The starting design was a 69-residue minibinder modelled against the cyclic di-GMP phosphodiesterase response regulator RpfG from Clostridia. All structures and outcomes described here were predicted by computer, and none was verified experimentally.

Target sequence, possibly a single domain: MKKTRLNRQQGQAAELTGTATTGQPFKEGELAFPEIVAVAAAKEKLLLHIREMEELYKVLHKRVQELDKARREHQDMFLAAMETLARTLEAKDGYTRGHSERVSGYAVHLASRLGLEKDTVEKLRLAASLHDLGKIGIHDTILNKATPLTATEFALIKQHPDIGARILQPMAPLKELLPWIRHHHERYDGMGYPDGLRGEAIPLGARIIPWPIVSTP

Starting binder: MSLKEITDVLADDVEEEAPNMSDQQLAAFVEFLEGHVMRSPDDPEGFERLRSLYQTAVRELLRRLEENQ

Predicted complex (target, then binder):
Amino acid sequence: MKKTRLNRQQGQAAELTGTATTGQPFKEGELAFPEIVAVAAAKEKLLLHIREMEELYKVLHKRVQELDKARREHQDMFLAAMETLARTLEAKDGYTRGHSERVSGYAVHLASRLGLEKDTVEKLRLAASLHDLGKIGIHDTILNKATPLTATEFALIKQHPDIGARILQPMAPLKELLPWIRHHHERYDGMGYPDGLRGEAIPLGARIIPWPIVSTP
Amino acid sequence: MSLKEITDVLADDVEEEAPNMSDQQLAAFVEFLEGHVMRSPDDPEGFERLRSLYQTAVRELLRRLEENQ
Repeated sequence: MKKTRLNRQQGQAAELTGTATTGQPFKEGELAFPEIVAVAAAKEKLLLHIREMEELYKVLHKRVQELDKARREHQDMFLAAMETLARTLEAKDGYTRGHSERVSGYAVHLASRLGLEKDTVEKLRLAASLHDLGKIGIHDTILNKATPLTATEFALIKQHPDIGARILQPMAPLKELLPWIRHHHERYDGMGYPDGLRGEAIPLGARIIPWPIVSTP
Repeated sequence: MSLKEITDVLADDVEEEAPNMSDQQLAAFVEFLEGHVMRSPDDPEGFERLRSLYQTAVRELLRRLEENQ
């Protein structure tokens, strides 16, 4: 029994070295028994490191998947909140139901026909839905006044593009569309507000979103 | 993007798509055209073209109203 174990170990050592001789090295560069033991120990250490790397990779892959899922859920909740804001404004402003959806629908159609990039078209959809959000900051007695507005009252309503851009300013995903909301009342002749921008100085998205015509004299 | 470019796209919509729009779609399109008329008084040719497109869309809406009598 003991001799059989020893013979098996000697045979395995010869196979690992790739030499046919048992008991004597031939040449410089052949591994002696202490060097074979050192190589085997190094191999075991390497295999442990490979296992550790594999476990780290599994953990990392799982964390990447979890982060991606959380990012998508966050984006979906953000878009749902923006739609809710747009509907809330319609209730305050006295527009017919669906106004923001109609404005955003045709603005998106126009932008697509003009050959704008998909990402730009989606930002325009949000901007068109939220373009009058700043009217939340205007007192209802002025906003819903049945009689003609005074010059002072109209000056307050003219603030809504700037108010809307300020309300949305903390929302990093909306940053690129804030100029479109702020300038959606600019006129090509420079007689609009808030800055009196003229011609193609008006941001592209603001040129596509039409003026609301019903609520301001 | 100029008022002319916007108007050219909208003109194609009036001529090719408006006949196939539902009454609700056409009314919404008329509202959209009105909003653009308010923006561009400084471009006389663009303004007149946009006004003509608006009148064409309104005429089609009125035609449908008469058919429903």

The binder's first helix laid Ile6 and Val9 against target Leu110, while its Asp12 and Asp13 paired with target Arg113. The second helix set Phe29 and Phe32 against target Tyr106 and, with the loop that followed, reached the target loops around Arg187 and Trp211. Each mutant was built on, and compared with, the best design so far, called the template.

The first mutant, Gly35Lys, added a long cationic side chain where the binder's second helix grazed target Pro210, Trp211 and Ile213. It was predicted to underperform the template. No reliable pose emerged, but there may be too little room for lysine beside this loop.

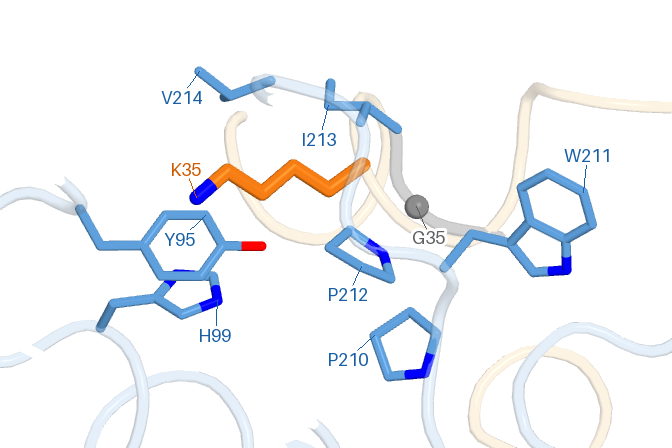
Gly35Lys laid onto the template's pose, with the old residue gray, the new one orange, and target residues, including Pro210, Trp211 and Ile213, blue. In every panel, a dashed line is a polar contact in that particular model; the text counts only contacts that most of the models share.

Glu17Asn shortened and neutralized a first-helix residue that had no persistent contact with the target. Predicted affinity fell. The mutant's placement was uncertain, and the template's contacts did not explain the loss.

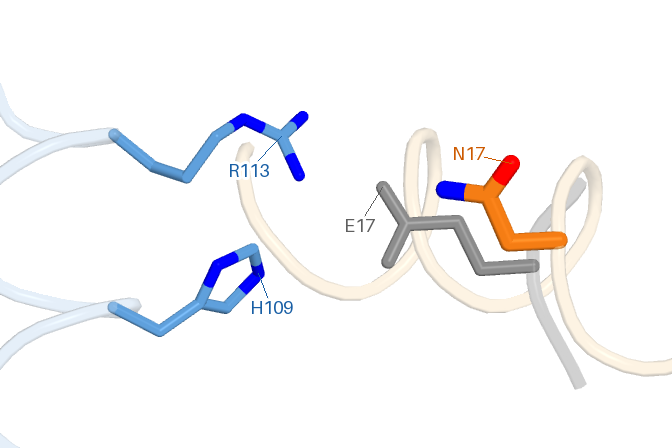
Glu17Asn overlaid on the template's pose near target His109 and Arg113.

Ile6Phe put an aromatic ring where the first helix rested on target Leu110. The binder was expected to bind less tightly. Its new contacts could not be established, though a rigid ring plausibly fitted the leucine less well than isoleucine had.

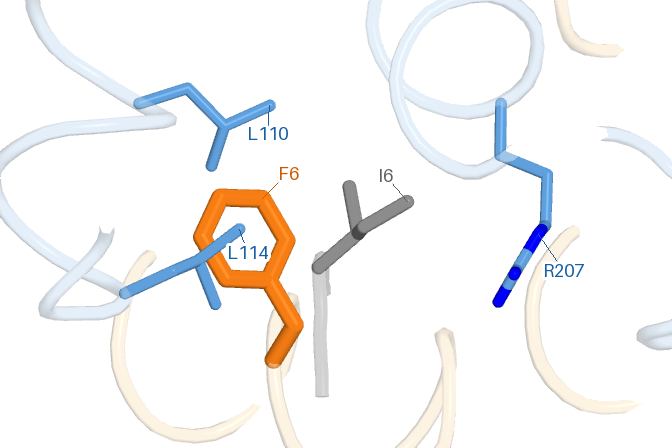
Ile6Phe overlaid on the template's pose near target Leu110, Leu114 and Arg207.

Val9Glu replaced a first-helix valine nestled against target Leu110, Arg113 and Leu114. The mutant fell short of the template in the prediction and had no dependable pose. The cost of holding a carboxylate against leucines probably outweighed any attraction to the arginine.

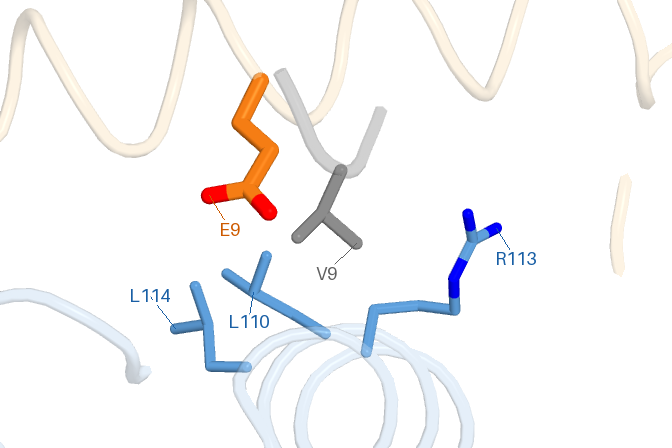
Val9Glu beside target Leu110, Arg113 and Leu114.

Phe32Ser removed a second-helix ring that lay across target Tyr106, Ala107, Leu110 and Pro210. Computed affinity dropped. The resulting geometry was uncertain, but a small, polar serine would presumably leave this hydrophobic surface poorly covered.

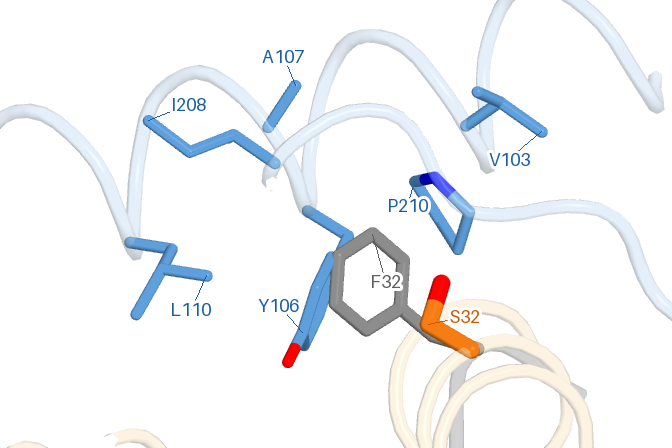
Phe32Ser among target Tyr106, Ala107, Leu110 and Pro210.

Glu31Arg reversed the charge of a second-helix residue that hydrogen-bonded to target His99 and formed a salt bridge with target Arg102. The binder was expected to bind about as tightly as before, and the template was retained. No trustworthy pose was obtained, but the result suggested that this salt bridge contributed little overall.

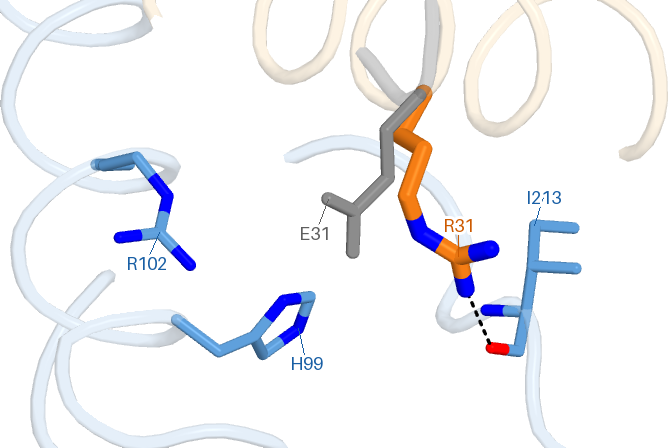
Glu31Arg near target His99, Arg102 and Ile213.

Met38Ile introduced a branched side chain where the second helix leaned on target Trp211 and Ile213. The mutant was predicted to perform much like the template and was not carried forward. Its contacts remained unresolved, although one hydrophobic residue may simply have stood in for another.

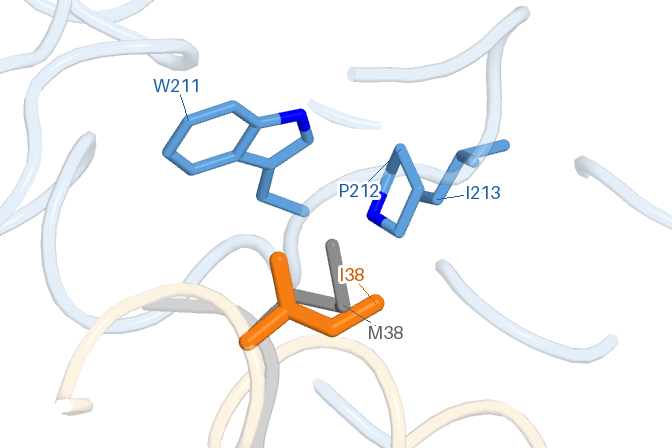
Met38Ile beside target Trp211, Pro212 and Ile213.

Val9Trp placed the largest side chain at the binder position facing target Leu110, Arg113 and Leu114. Modelled affinity declined, and the binder could not be placed with confidence. Taken with the glutamate mutant, this implied that the site prefers a residue both nonpolar and compact.

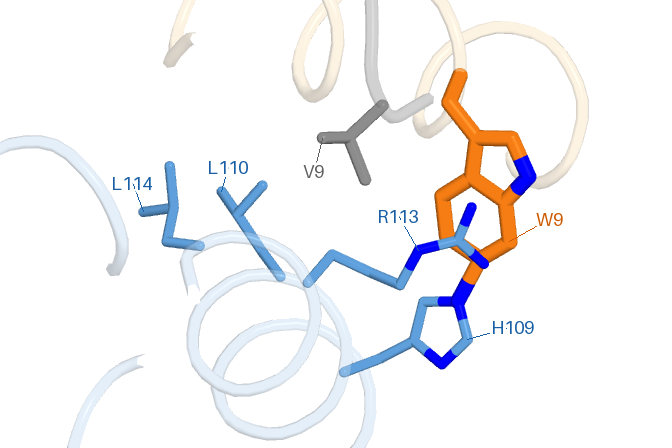
Val9Trp among target His109, Leu110, Arg113 and Leu114.

Glu5Asp trimmed a methylene from a first-helix residue that only brushed target Leu114. The binder was expected to bind more tightly, and it became the template. The aspartate made the same marginal contact, so the interface offered no clear explanation.

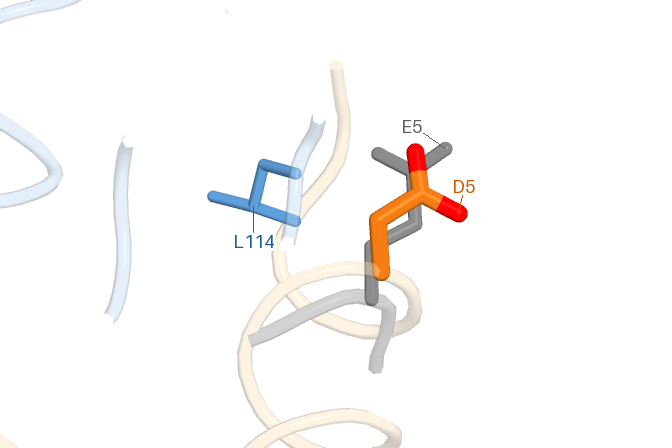
Glu5Asp beside target Leu114.

Gly35Asp put a short acid where the binder's glycine skimmed target Pro210, Trp211 and Ile213. The mutant was predicted to underperform the new template by a wide margin. It lacked a reliable pose, but crowding and the burial of charge against a nonpolar loop were both plausible causes.

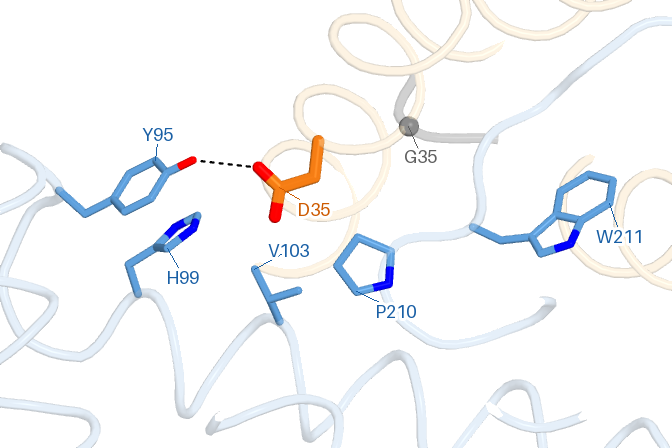
Gly35Asp near target Tyr95, His99, Pro210 and Trp211.

Arg39Glu reversed a charge at the end of the second helix. The arginine hydrogen-bonded to the backbone of target His184, Glu186, Ala206 and Ile209, and met target Tyr188 through packing and a main-chain hydrogen bond. Predicted affinity fell sharply, and no pose could be trusted. Arginine donates hydrogen bonds to backbone carbonyls, whereas glutamate cannot, so the network was probably lost.

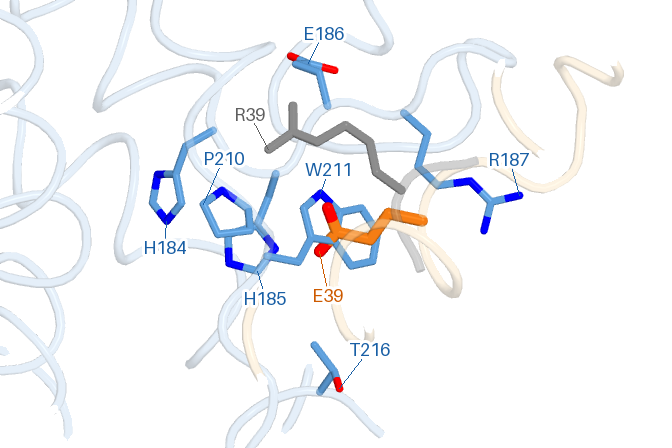
Arg39Glu overlaid on the template's pose near target His184, Glu186, Arg187 and Trp211.

Phe32Glu substituted an acid for the binder's ring on target Tyr106, Ala107, Leu110 and Pro210. Binding was expected to be much weaker. The new contacts were uncertain, but, as with serine, lost hydrophobic packing was the likely cause, perhaps compounded by the cost of stripping water from a charge.

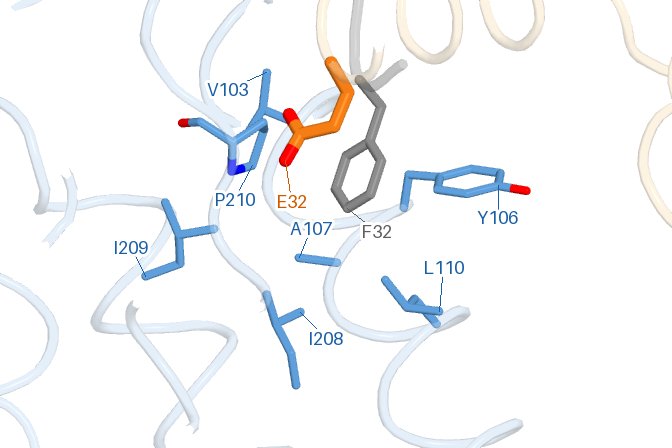
Phe32Glu overlaid on the template's pose among target Tyr106, Ala107, Leu110 and Pro210.

Glu17His altered a binder glutamate that, in this template, lightly touched target His109 and Arg113. The mutant trailed far behind the template in the prediction and had no well-defined placement. Both histidine and asparagine removed a negative charge, which hinted that attraction to the target arginine mattered despite the sparse contact.

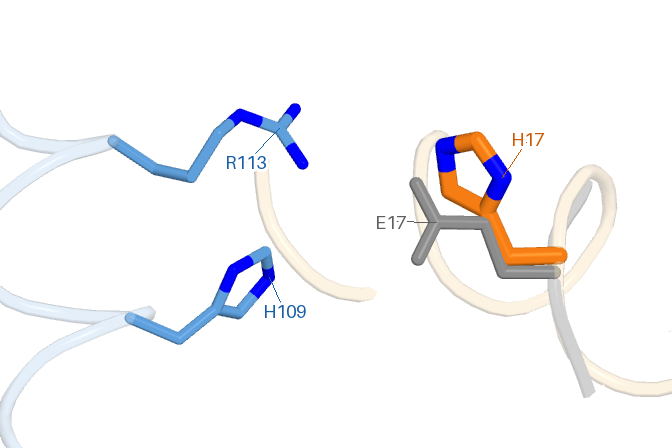
Glu17His overlaid on the template's pose near target His109 and Arg113.

Gly35Ile brought a hydrophobic side chain to the binder position just touching target Pro210, Trp211 and Ile213. Computed affinity dropped steeply, again without a dependable pose. Basic, acidic and nonpolar replacements had all fared poorly, pointing to a lack of space as the shared problem.

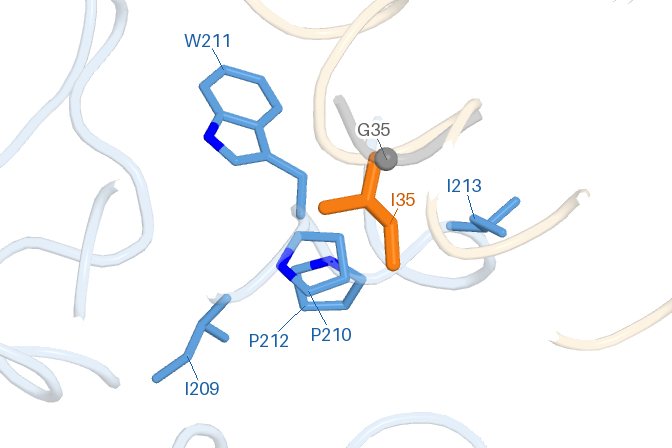
Gly35Ile overlaid on the template's pose near target Pro210, Trp211 and Ile213.

Glu34Tyr exchanged an acid for an aromatic residue where the second helix lay against target Ile213. The mutant was predicted to outperform the template and replaced it. Tyrosine kept the same partner, probably offering it a better nonpolar surface. Elsewhere, binder Ser40 gained a hydrogen bond to target Arg187 and binder Asp42 settled against target Tyr188, while binder Ile6 lost contact with target Arg207.

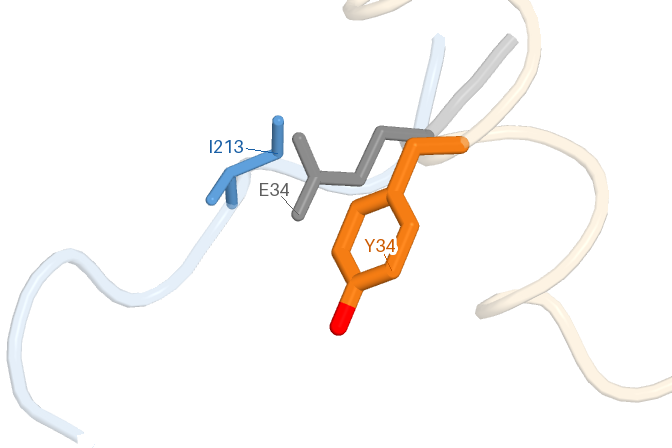
Glu34Tyr beside target Ile213.

Asp42Gly removed a side chain that rested on target Tyr188 and Asp189 from the loop after the binder's second helix. Predicted affinity rose markedly, and the change was kept. Glycine itself made little contact, but neighbouring binder Pro41 now pressed against target Arg187 and formed a main-chain hydrogen bond with target Asp189. Binder Arg39 gained a hydrogen bond to the backbone of target Arg207, although binder Ser40 lost its bond to target Arg187. Relief of repulsion between the aspartates, or glycine's greater backbone freedom, may have let the loop seat better.

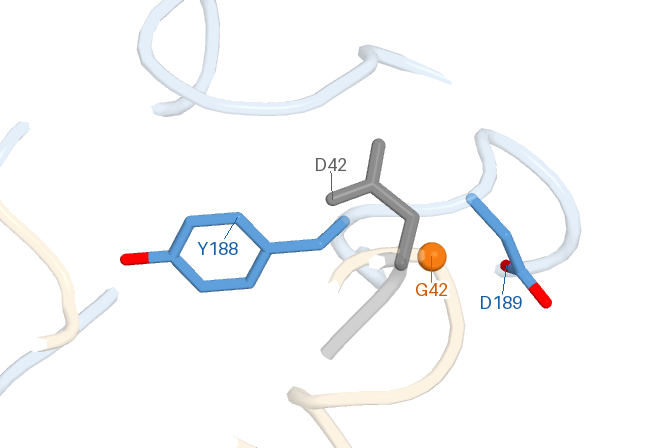
Asp42Gly beside target Tyr188 and Asp189.

Met38Asp introduced a charge where the binder's methionine lay on target Trp211. The binder was expected to bind far less tightly. Aspartate still touched the tryptophan, but a carboxylate is presumably a poor partner for the indole face. The earlier tolerance of isoleucine supported a need for hydrophobic character here.

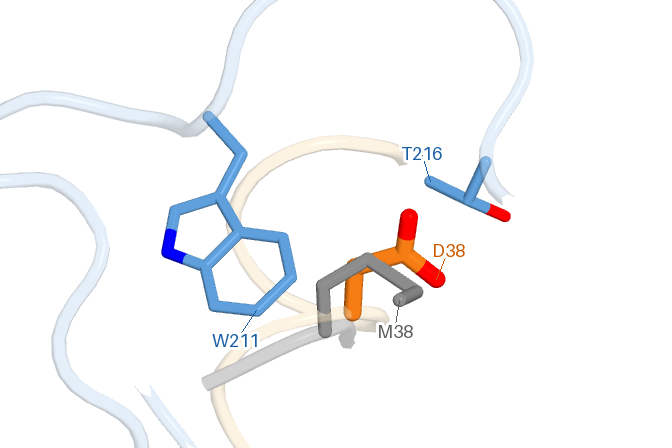
Met38Asp near target Trp211 and Thr216.

Asp13Met replaced a first-helix acid that hydrogen-bonded to target His109 and formed a salt bridge with target Arg113. The mutant surpassed the template in the prediction and was adopted. Methionine packed along both target residues, while binder Glu16 took up a salt bridge to the arginine and binder Glu17 a hydrogen bond to the histidine. Binder Leu10 also reached target Leu110, whereas binder Asp12 lost its bridge to target Arg113 and binder Phe32 its contact with target Pro210. The helix appeared to gain nonpolar packing while other acids took over the polar bonds.

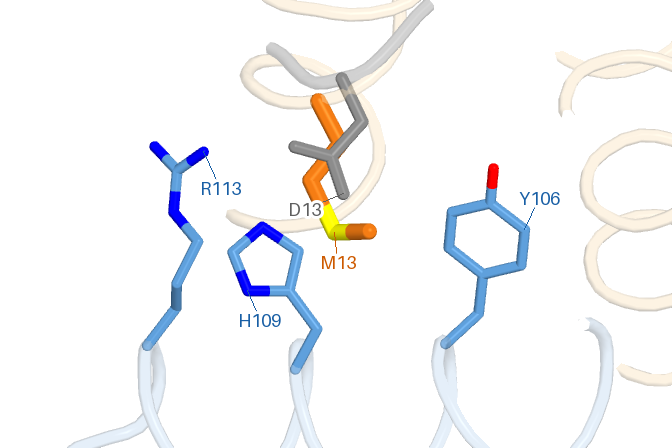
Asp13Met near target Tyr106, His109 and Arg113.

The best design of the series was Glu5Asp/Asp13Met/Glu34Tyr/Asp42Gly. It was predicted to bind far better than the starting design, and its interface was modelled with confidence.

Final binder: MSLKDITDVLADMVEEEAPNMSDQQLAAFVEFLYGHVMRSPGDPEGFERLRSLYQTAVRELLRRLEENQ

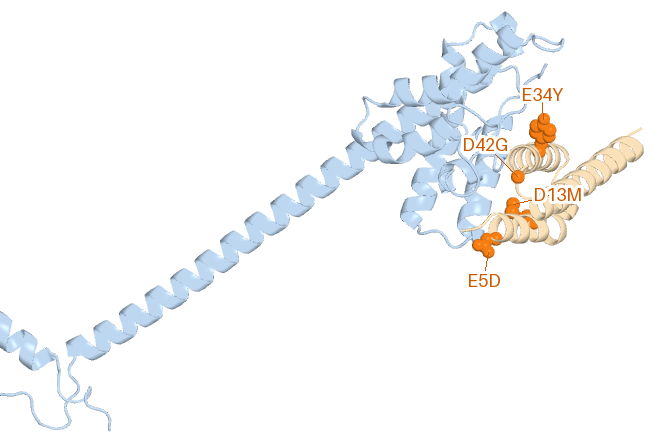
The final complex, with the target pale blue, the binder pale orange, and side chains that differ from the start as orange spheres.

For this target, the predictions favored a hydrophobic centre, with the binder's aliphatic Ile6 and Val9 on target Leu110 and Leu114, and its aromatic Phe32 on target Tyr106 and Leu110. Beside target His109 and Arg113, they preferred methionine at binder position 13, with glutamate retained at 17. The target loop bearing Trp211 and Ile213 was best matched by tyrosine at binder position 34, glycine at 35 and a nonpolar residue at 38. Binder Arg39 appeared to anchor the complex through the target's backbone. Glycine was favored at binder position 42 and, for unclear reasons, aspartate at 5, while 31 tolerated a charge reversal. The binder features to avoid were large rings at 6 or 9, polar replacements at 32, added bulk at 35, and acids at 9, 38, 39 or 42.